Client: The target is immunity protein Imm1.

Target sequence: MTFRSKETLDAWIEEFQQFGYPLVVKVIPQDGSLGRDTGLVGITMMNAQTVTYIEPDVPGGNTWRITFESRDTDLRLGAGGALALSTELAMVSALCAFLETKSHAFVGEDPADADELRPD

Starting antibody Fv, each chain numbered sequentially: VH: DVQLQESGPGLVKPSQSLSLTCTVTGYSIIDYFPWNWIRQFPGNELEWMGYISFDGITRYNPSLKSRISITRDTSKNQFFLQLNPVTTEDTATYYCARALLRYKVIDYWGQGTLVTVSA VL: DIKMTQSPSLMSASPGEKVTMTCSASSSASKKYWYQQKPRSSPKPWIYLTSNLVSGVPARFSGSGSGTSYSLTISSMEAEDAATYYCQQYSGSSYTFGAGTKLEIK

A model of the two together, with the target as the first chain:
């Protein structure tokens, strides 16, 4: 299982952001009370108001998947809003592909050294 | 450590509003996880009431949807429950709790606060 | 509406006995969990995603499931295991709890 620290994911996100995409992105570690795990990448969707994040398809895997969580209410957009959402989705797709590319090239880290004290 | 602490009135009259505060320390509520309210009735049944996520997006138990509101004050690192109106059936211990996004487990729970709804 | 069925509601076991309690989820695709609660304490996560032990949970605990049915097993009961255990599912961005199994030491 390939381990990627928060520091590694932060560096990948910083590199991606140098491409100039105006996407609001944050690394969210998920290894608190459950033990060690790879973090996920949270996305603030400006045009969907839907909880959105990107995570490995399987723990430690090199394929990443985008989750758009279910909604309580309908999403209603005008034509301009739909166009803005389309542009935003293209950026999310680019980020997911970038994370996959970085993951395929990455050899992994030792979880015992990367975050020894665990976030509390 | 992430710690959650419930606070608010322990006694509320029927037909009035129940208001509770959860104060979170050791972690920021703006960046991370669904922040939940869960209650436990005197018969020990647990009921998930709803959450507010890092973007301010809320989800509610359908059984409470007409009566519940969950809000937050990110500057104080607090989130809030309002339940209006209440009946004696709303007497319970109220917990605030954090859930993980990836695994959906509810990992950190507050100590709970008893709210009695009585005339 | 669809409720989780958890059984038994109450059980006792002597030290060393194998303990099994069961729960039915609303669908096979639901994410499935167990929580432990002792008196005057809040619930604690115990088993997540059917079979994974939360850090610090003793190895004598295990979880398993197939389809909508899933169970918590203690291979050898210890006095400290006396508690109420709640199953819980996550589906449709909602959480639903079972009614609980109170486990007592004989």
């Amino acid at each position: 299982m390939t381990f990627r620290s928060k520091e590694t994911l932060d560096a990948w996100i910083e590199e991606f952001q140098q491409f100039g995409y105006p996407l609001v992105v944050k690394v969210i570690p998920q290894d608190g009370s459950l033990g060690r795990d790879t973090g996920l990448v949270g996305i603030t969707m400006m045009n969907a108001q839907t909880v959105t994040y990107i995570e490995p398809d399987v723990p430690g895997g090199n394929t990443w998947r985008i989750t758009f969580e279910s909604r309580d209410t309908d999403l209603r957009l005008g034509a301009g809003g739909a166009l803005a959402l389309s542009t935003e989705l293209a950026m999310v797709s680019a980020l997911c592909a970038f994370l996959e590319t970085k993951s395929h090239a990455f050899v992994g880290e030792d979880p015992a050294d990367a975050d020894e004290l665990r976030p509390d | 450590d992430v710690q959650l602490q419930e606070s608010g009135p322990g006694l509320v009259k029927p037909s009035q509003s129940l208001s509770l505060t959860c104060t979170v320390t050791g972690y920021s509520i703006i960046d991370y996880f669904p922040w939940n309210w869960i209650r436990q009735f005197p018969g020990n049944e647990l009921e998930w009431m709803g959450y507010i996520s890092f973007d301010g997006i809320t989800r509610y138990n359908p059984s409470l949807k007409s009566r519940i509101s969950i809000t937050r004050d990110t500057s104080k690192n607090q989130f809030f429950l309002q339940l209006n109106p209440v009946t004696t059936e709303d007497t319970a211990t109220y917990y605030c709790a954090r859930a993980l996004l990836r695994y959906k487990v509810i990992d950190y729970w507050g100590q709970g606060t008893l709210v009695t709804v009585s005339a | 509406d669809i409720k989780m069925t958890q059984s038994p509601s109450l059980m006792s076991a002597s030290p060393g006995e194998k303990v099994t309690m069961t729960c039915s989820a609303s669908s096979s695709a639901s994410k499935k969990y167990w929580y432990q609660q002792k008196p005057r304490s809040s619930p604690k996560p115990w088993i997540y995603l059917t079979s994974n032990l939360v850090s610090g949970v003793p190895a004598r605990f295990s979880g398993s499931g197939s389809g909508t049915s899933y169970s918590l097993t203690i291979s050898s009961m210890e006095a400290e295991d006396a508690a109420t255990y709640y199953c819980q599912q996550y589906s449709g961005s909602s959480y639903t709890f079972g009614a609980g199994t109170k486990l007592e030491i004989k």

Consultant: The structures we discuss, and every effect on binding, are computed predictions rather than measurements.

Client: Is the effect of heavy-chain L101→F with Y103→F on predicted affinity positive, negative, or null?

Consultant: Negative, so the starting design stays. In CDR-H3, F101 keeps leucine's contacts with target L40 and Y53 and adds V51, but loses the backbone hydrogen bond to Q30. F103 still lies against target L34 and D37, without a hydroxyl to bond to D37. Either loss could matter.

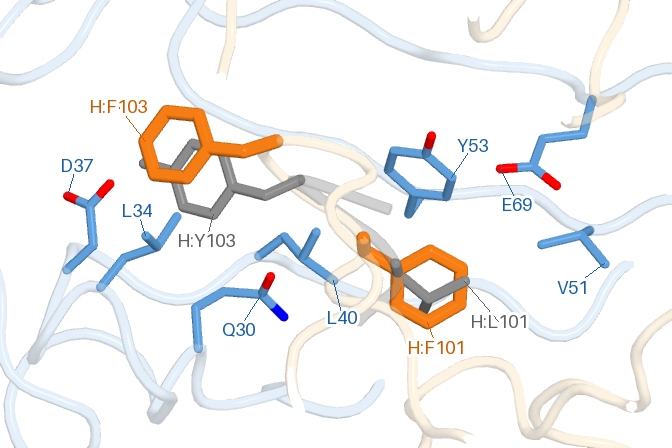
Heavy-chain L101→F and Y103→F near target Q30, D37, L40 and Y53, with old side chains gray, new ones orange and target residues blue. Here and below, any dashes link polar atoms that lie close in one sampled model; the text counts only contacts that most of the models share.

Client: Summarise the predicted binding consequence of heavy-chain R59→Q.

Consultant: Essentially unaltered binding, and it is not adopted. This CDR-H2 arginine forms a hydrogen bond with target S70 and a salt bridge with D72. Glutamine gives up D72 but bonds to the S70 backbone, suggesting that the salt bridge is dispensable.

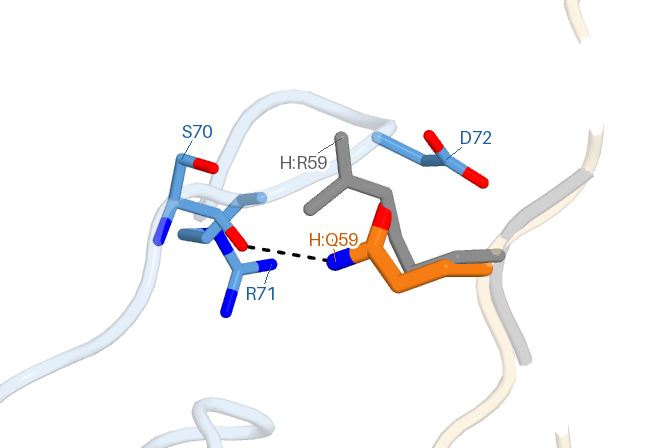
Heavy-chain R59→Q beside target S70, R71 and D72.

Client: Does heavy-chain D31→Y with Y103→K disrupt the modelled association?

Consultant: Yes, it weakens, so neither is kept. In CDR-H1, tyrosine still touches target K26 but cannot replace aspartate's salt bridge. K103 trades a hydrogen bond to target D37 for a salt bridge, while heavy-chain K104 loses its bond to target Y53. The new charge pair apparently fails to offset the losses.

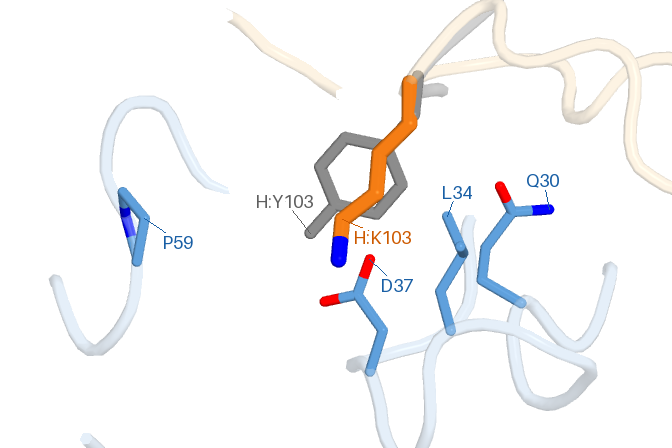
Heavy-chain Y103→K near target Q30, L34 and D37.

Client: Which way does heavy-chain S53→Y move predicted affinity?

Consultant: Neither way appreciably, so serine stays. It only grazes target V51 from CDR-H2, whereas tyrosine rests against V51 and hydrogen-bonds to E69. However, heavy-chain I57 loses touch with target T50, and heavy-chain K104 loses its bond to target Y53. Gains and losses may cancel.

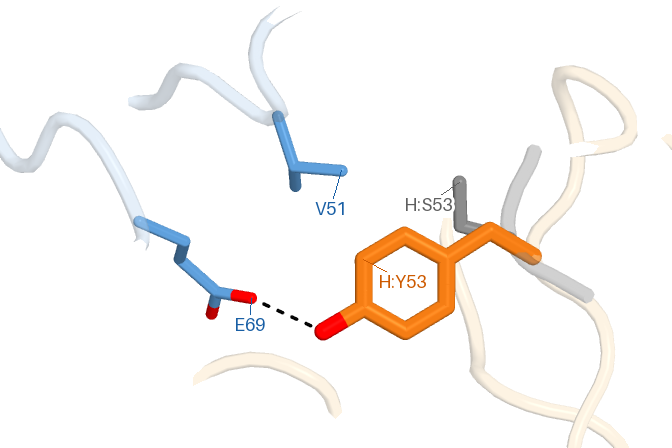
Heavy-chain S53→Y beside target V51 and E69.

Client: How would you summarise the mutant with heavy-chain L101→I and V105→I?

Consultant: Enhanced predicted binding, making it the best design so far. I101 retains target L40, Y53 and the backbone bond to Q30, and also reaches I28. I105 touches target L34 as valine does. Heavy-chain F54 gains contact with target I28, G42 and V51, although heavy-chain Y103 loses its bond to D37. A closer hydrophobic fit is plausible, but neither substitution can be credited alone.

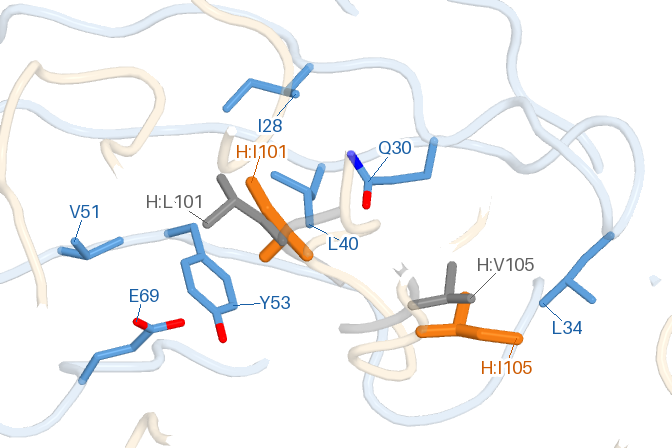
Heavy-chain L101→I and V105→I among target I28, Q30, L34, L40 and Y53.

Client: On that background, do heavy-chain R59→Q and L100→V with light-chain S93→D disrupt association?

Consultant: Yes, predicted binding is far weaker, and all are dropped. Q59 again gives up target D72, and the shorter V100 no longer reaches target L34. In CDR-L3, D93 keeps serine's hydrogen bond to target S70 but puts a negative charge near E69. Since R59→Q alone changes little in the starting design, lost packing and charge repulsion are the likelier causes.

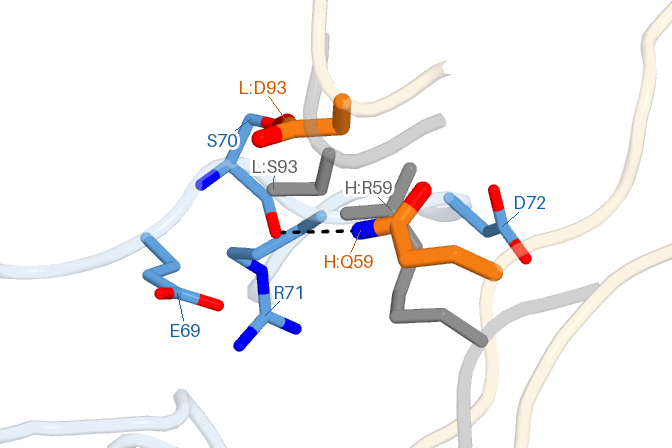
Heavy-chain R59→Q and light-chain S93→D near target E69, S70 and D72.

Client: Is the expected effect of heavy-chain S53→R with Y60→L positive, negative, or null?

Consultant: Negative, so the best design so far stands. R53 leans more fully on target V51, while L60 lacks tyrosine's faint contact with D72. The binder shifts, heavy-chain Y51 loses its hydrogen bond to target E69, and heavy-chain F54 leaves target I28 and G42. That rearrangement may outweigh the local gain.

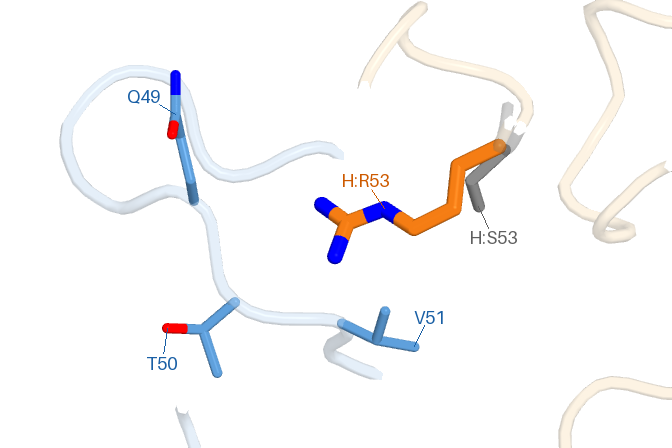
Heavy-chain S53→R near target Q49, T50 and V51, with the old binder overlaid on the new pose.

Client: What does light-chain S93→L mean for binding?

Consultant: Reduced binding is predicted, so serine remains. Leucine lies against target S70 and R71, but its side chain cannot hydrogen-bond to S70. Heavy-chain hydrogen bonds to target E69, Y53 and the S33 backbone also disappear. A small, neutral, polar residue seems to suit this spot.

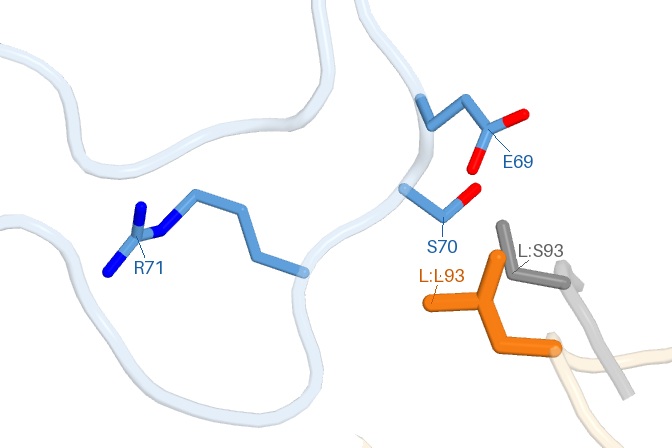
Light-chain S93→L beside target E69, S70 and R71.

Client: Does heavy-chain F33→R disrupt the computed association?

Consultant: Yes, it weakens, and phenylalanine is retained. Its CDR-H1 ring covers target P29 and Q30, whereas arginine hydrogen-bonds to the backbone of target P29 and D31. Those bonds probably do not repay the lost packing and the cost of drawing a charge out of water.

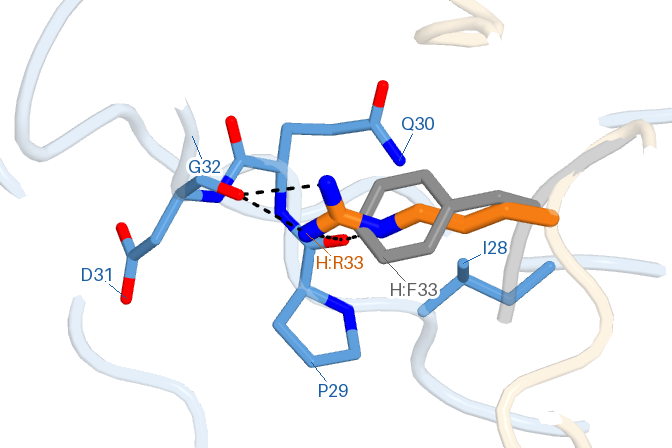
Heavy-chain F33→R near target I28, P29, Q30 and D31.

Client: Does heavy-chain I57→V raise predicted affinity, lower it, or leave it alone?

Consultant: It lowers it, so isoleucine stays. From CDR-H2, I57 spans target Q49, T50 and V51. Valine, just a carbon smaller, holds only V51, which suggests that reach matters here as well as hydrophobicity.

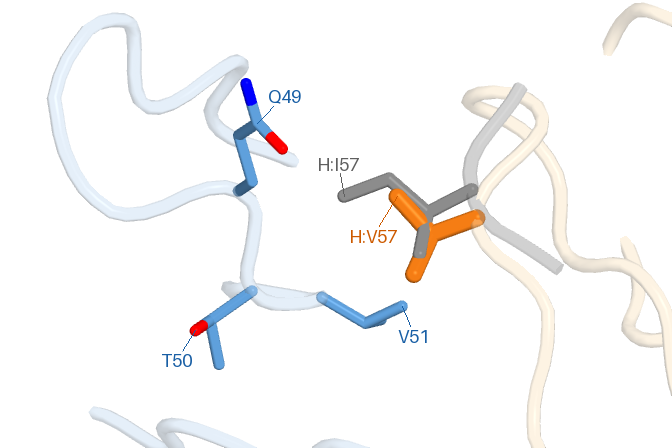
Heavy-chain I57→V beside target Q49, T50 and V51.

Client: Sum up the light-chain Y48→L mutant.

Consultant: Weaker modelled binding, so it is set aside. This framework tyrosine rests on target L34. Leucine touches both L34 and S33, but the binder repositions, and heavy-chain F54 and I101 lose target I28. The ring may help hold an orientation that serves packing elsewhere.

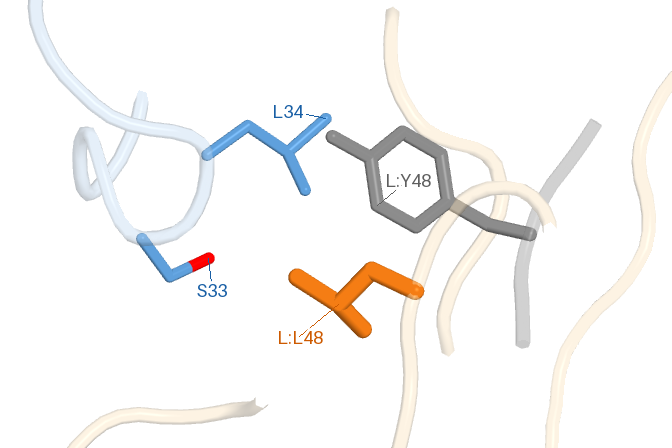
Light-chain Y48→L beside target S33 and L34.

Client: Does heavy-chain I29→E disrupt association?

Consultant: No, association is predicted to strengthen, and this becomes the best design so far. Neither residue at this CDR-H1 position makes a lasting target contact, so direct contacts do not explain it. The effect may be indirect: heavy-chain D31 gains a backbone hydrogen bond to target K26, heavy-chain R102 settles against E55, and heavy-chain Y103 regains its bond to D37, though heavy-chain D107 loses one to the target S33 backbone.

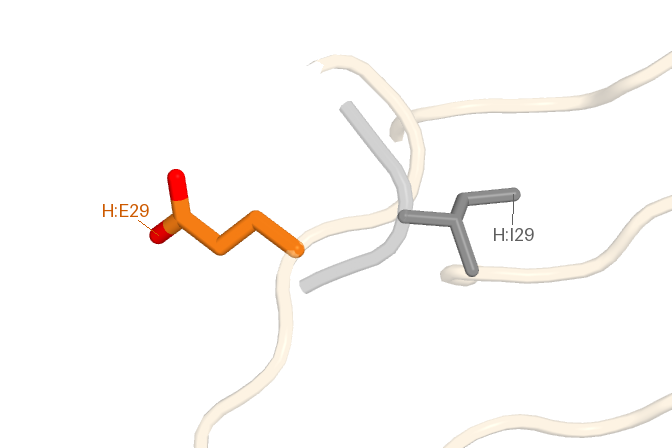
Heavy-chain I29→E, with no target residue close enough to draw.

Client: With that carried forward, is the effect of heavy-chain L100→T plus light-chain Y48→F and Y90→G positive, negative, or null?

Consultant: Negative for predicted affinity, so none is kept. T100 loses target L34, while F48 preserves its own contact there. G90 removes a CDR-L3 ring that only brushes target E69. Heavy-chain hydrogen bonds to target D37 and Y53 vanish too. Losing L34 echoes L100→V, but neither mutant isolates that position.

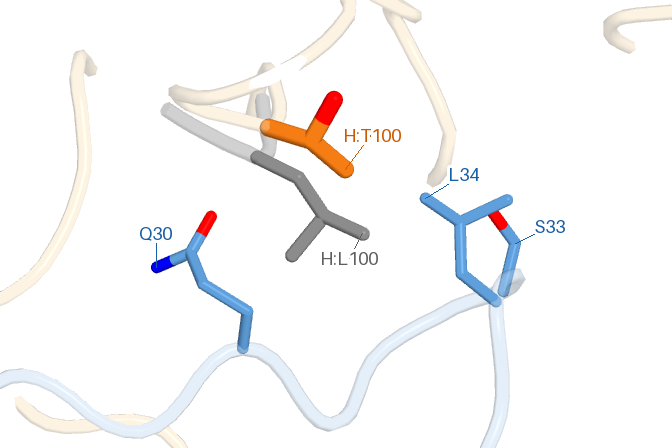
Heavy-chain L100→T near target Q30, S33 and L34.

Client: Summarise the consequence of heavy-chain D55→S and I106→F with light-chain N52→K.

Consultant: Enhanced binding is predicted, and all are carried forward. In CDR-H2, aspartate only skims target I43, T44, T50 and V51, whereas serine sits against T44. Heavy-chain position 106 and light-chain position 52 have no stable target contact before or after. A small, uncharged residue may fit better beside T44, but the other substitutions could contribute indirectly.

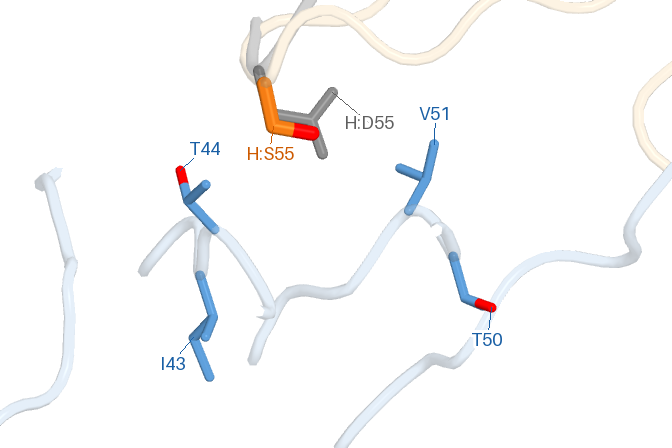
Heavy-chain D55→S near target I43, T44, T50 and V51.

Client: Does heavy-chain I57→S disrupt the predicted association?

Consultant: Yes, it weakens, so isoleucine is kept. Its packing across target Q49, T50 and V51 dwindles to glancing contact with Q49 and V51. As with valine, the smaller side chain seems unable to cover this patch.

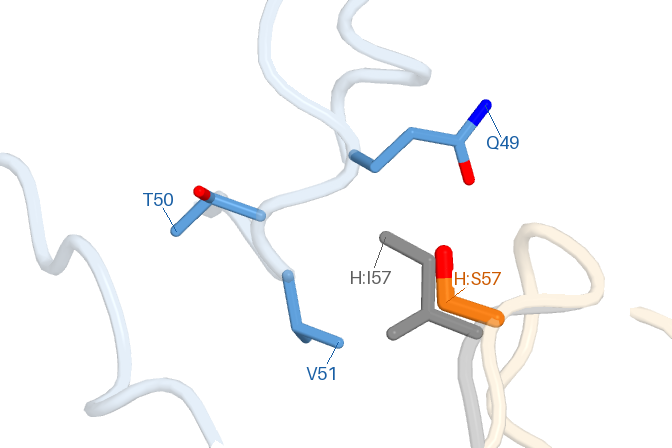
Heavy-chain I57→S beside target Q49, T50 and V51.

Client: Which design is best overall?

Consultant: The one combining heavy-chain I29→E, D55→S, L101→I, V105→I and I106→F with light-chain N52→K. Its predicted binding is far better than the starting design's, and its interface is modelled with confidence.

Final sequence: VH: DVQLQESGPGLVKPSQSLSLTCTVTGYSEIDYFPWNWIRQFPGNELEWMGYISFSGITRYNPSLKSRISITRDTSKNQFFLQLNPVTTEDTATYYCARALIRYKIFDYWGQGTLVTVSA VL: DIKMTQSPSLMSASPGEKVTMTCSASSSASKKYWYQQKPRSSPKPWIYLTSKLVSGVPARFSGSGSGTSYSLTISSMEAEDAATYYCQQYSGSSYTFGAGTKLEIK

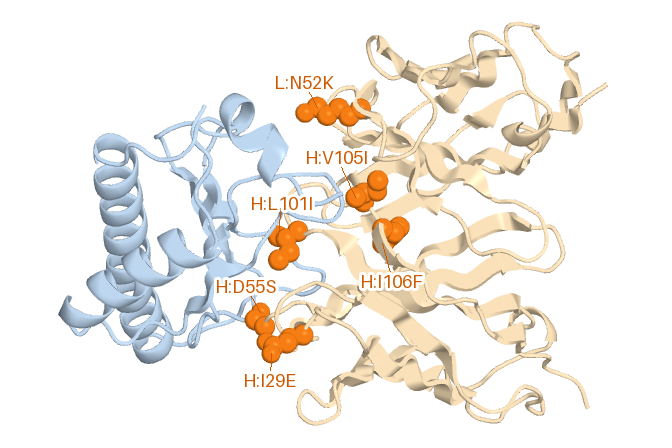
The final complex, with the target pale blue, the binder pale orange and side chains that differ from the start as orange spheres.

Client: What does this target want from a binder?

Consultant: The predictions favor well-fitted hydrophobic side chains: heavy-chain I57 across target Q49 to V51, a ring at heavy-chain 33 near target I28 to Q30, and a ring at light-chain 48 against target L34. Less certainly, because they come from combined substitutions, they favor heavy-chain L100 on target L34, heavy-chain I101 against target I28, L40 and Y53, and a small, neutral residue at heavy-chain 55.

Around that packing, the favored design pairs heavy-chain D31 with target K26, heavy-chain R102 with target D37 and E55, and heavy-chain K104 with target E69. Hydroxyls appear useful at light-chain 93, facing target S70, and perhaps heavy-chain 103, facing target D37.

The predictions argue against shrinking heavy-chain 57, replacing those rings, or putting a bulky hydrophobe at light-chain 93, and probably against shortening heavy-chain 100 or placing an acid near target E69. They also discourage buying a new local contact at the expense of packing and hydrogen bonds elsewhere.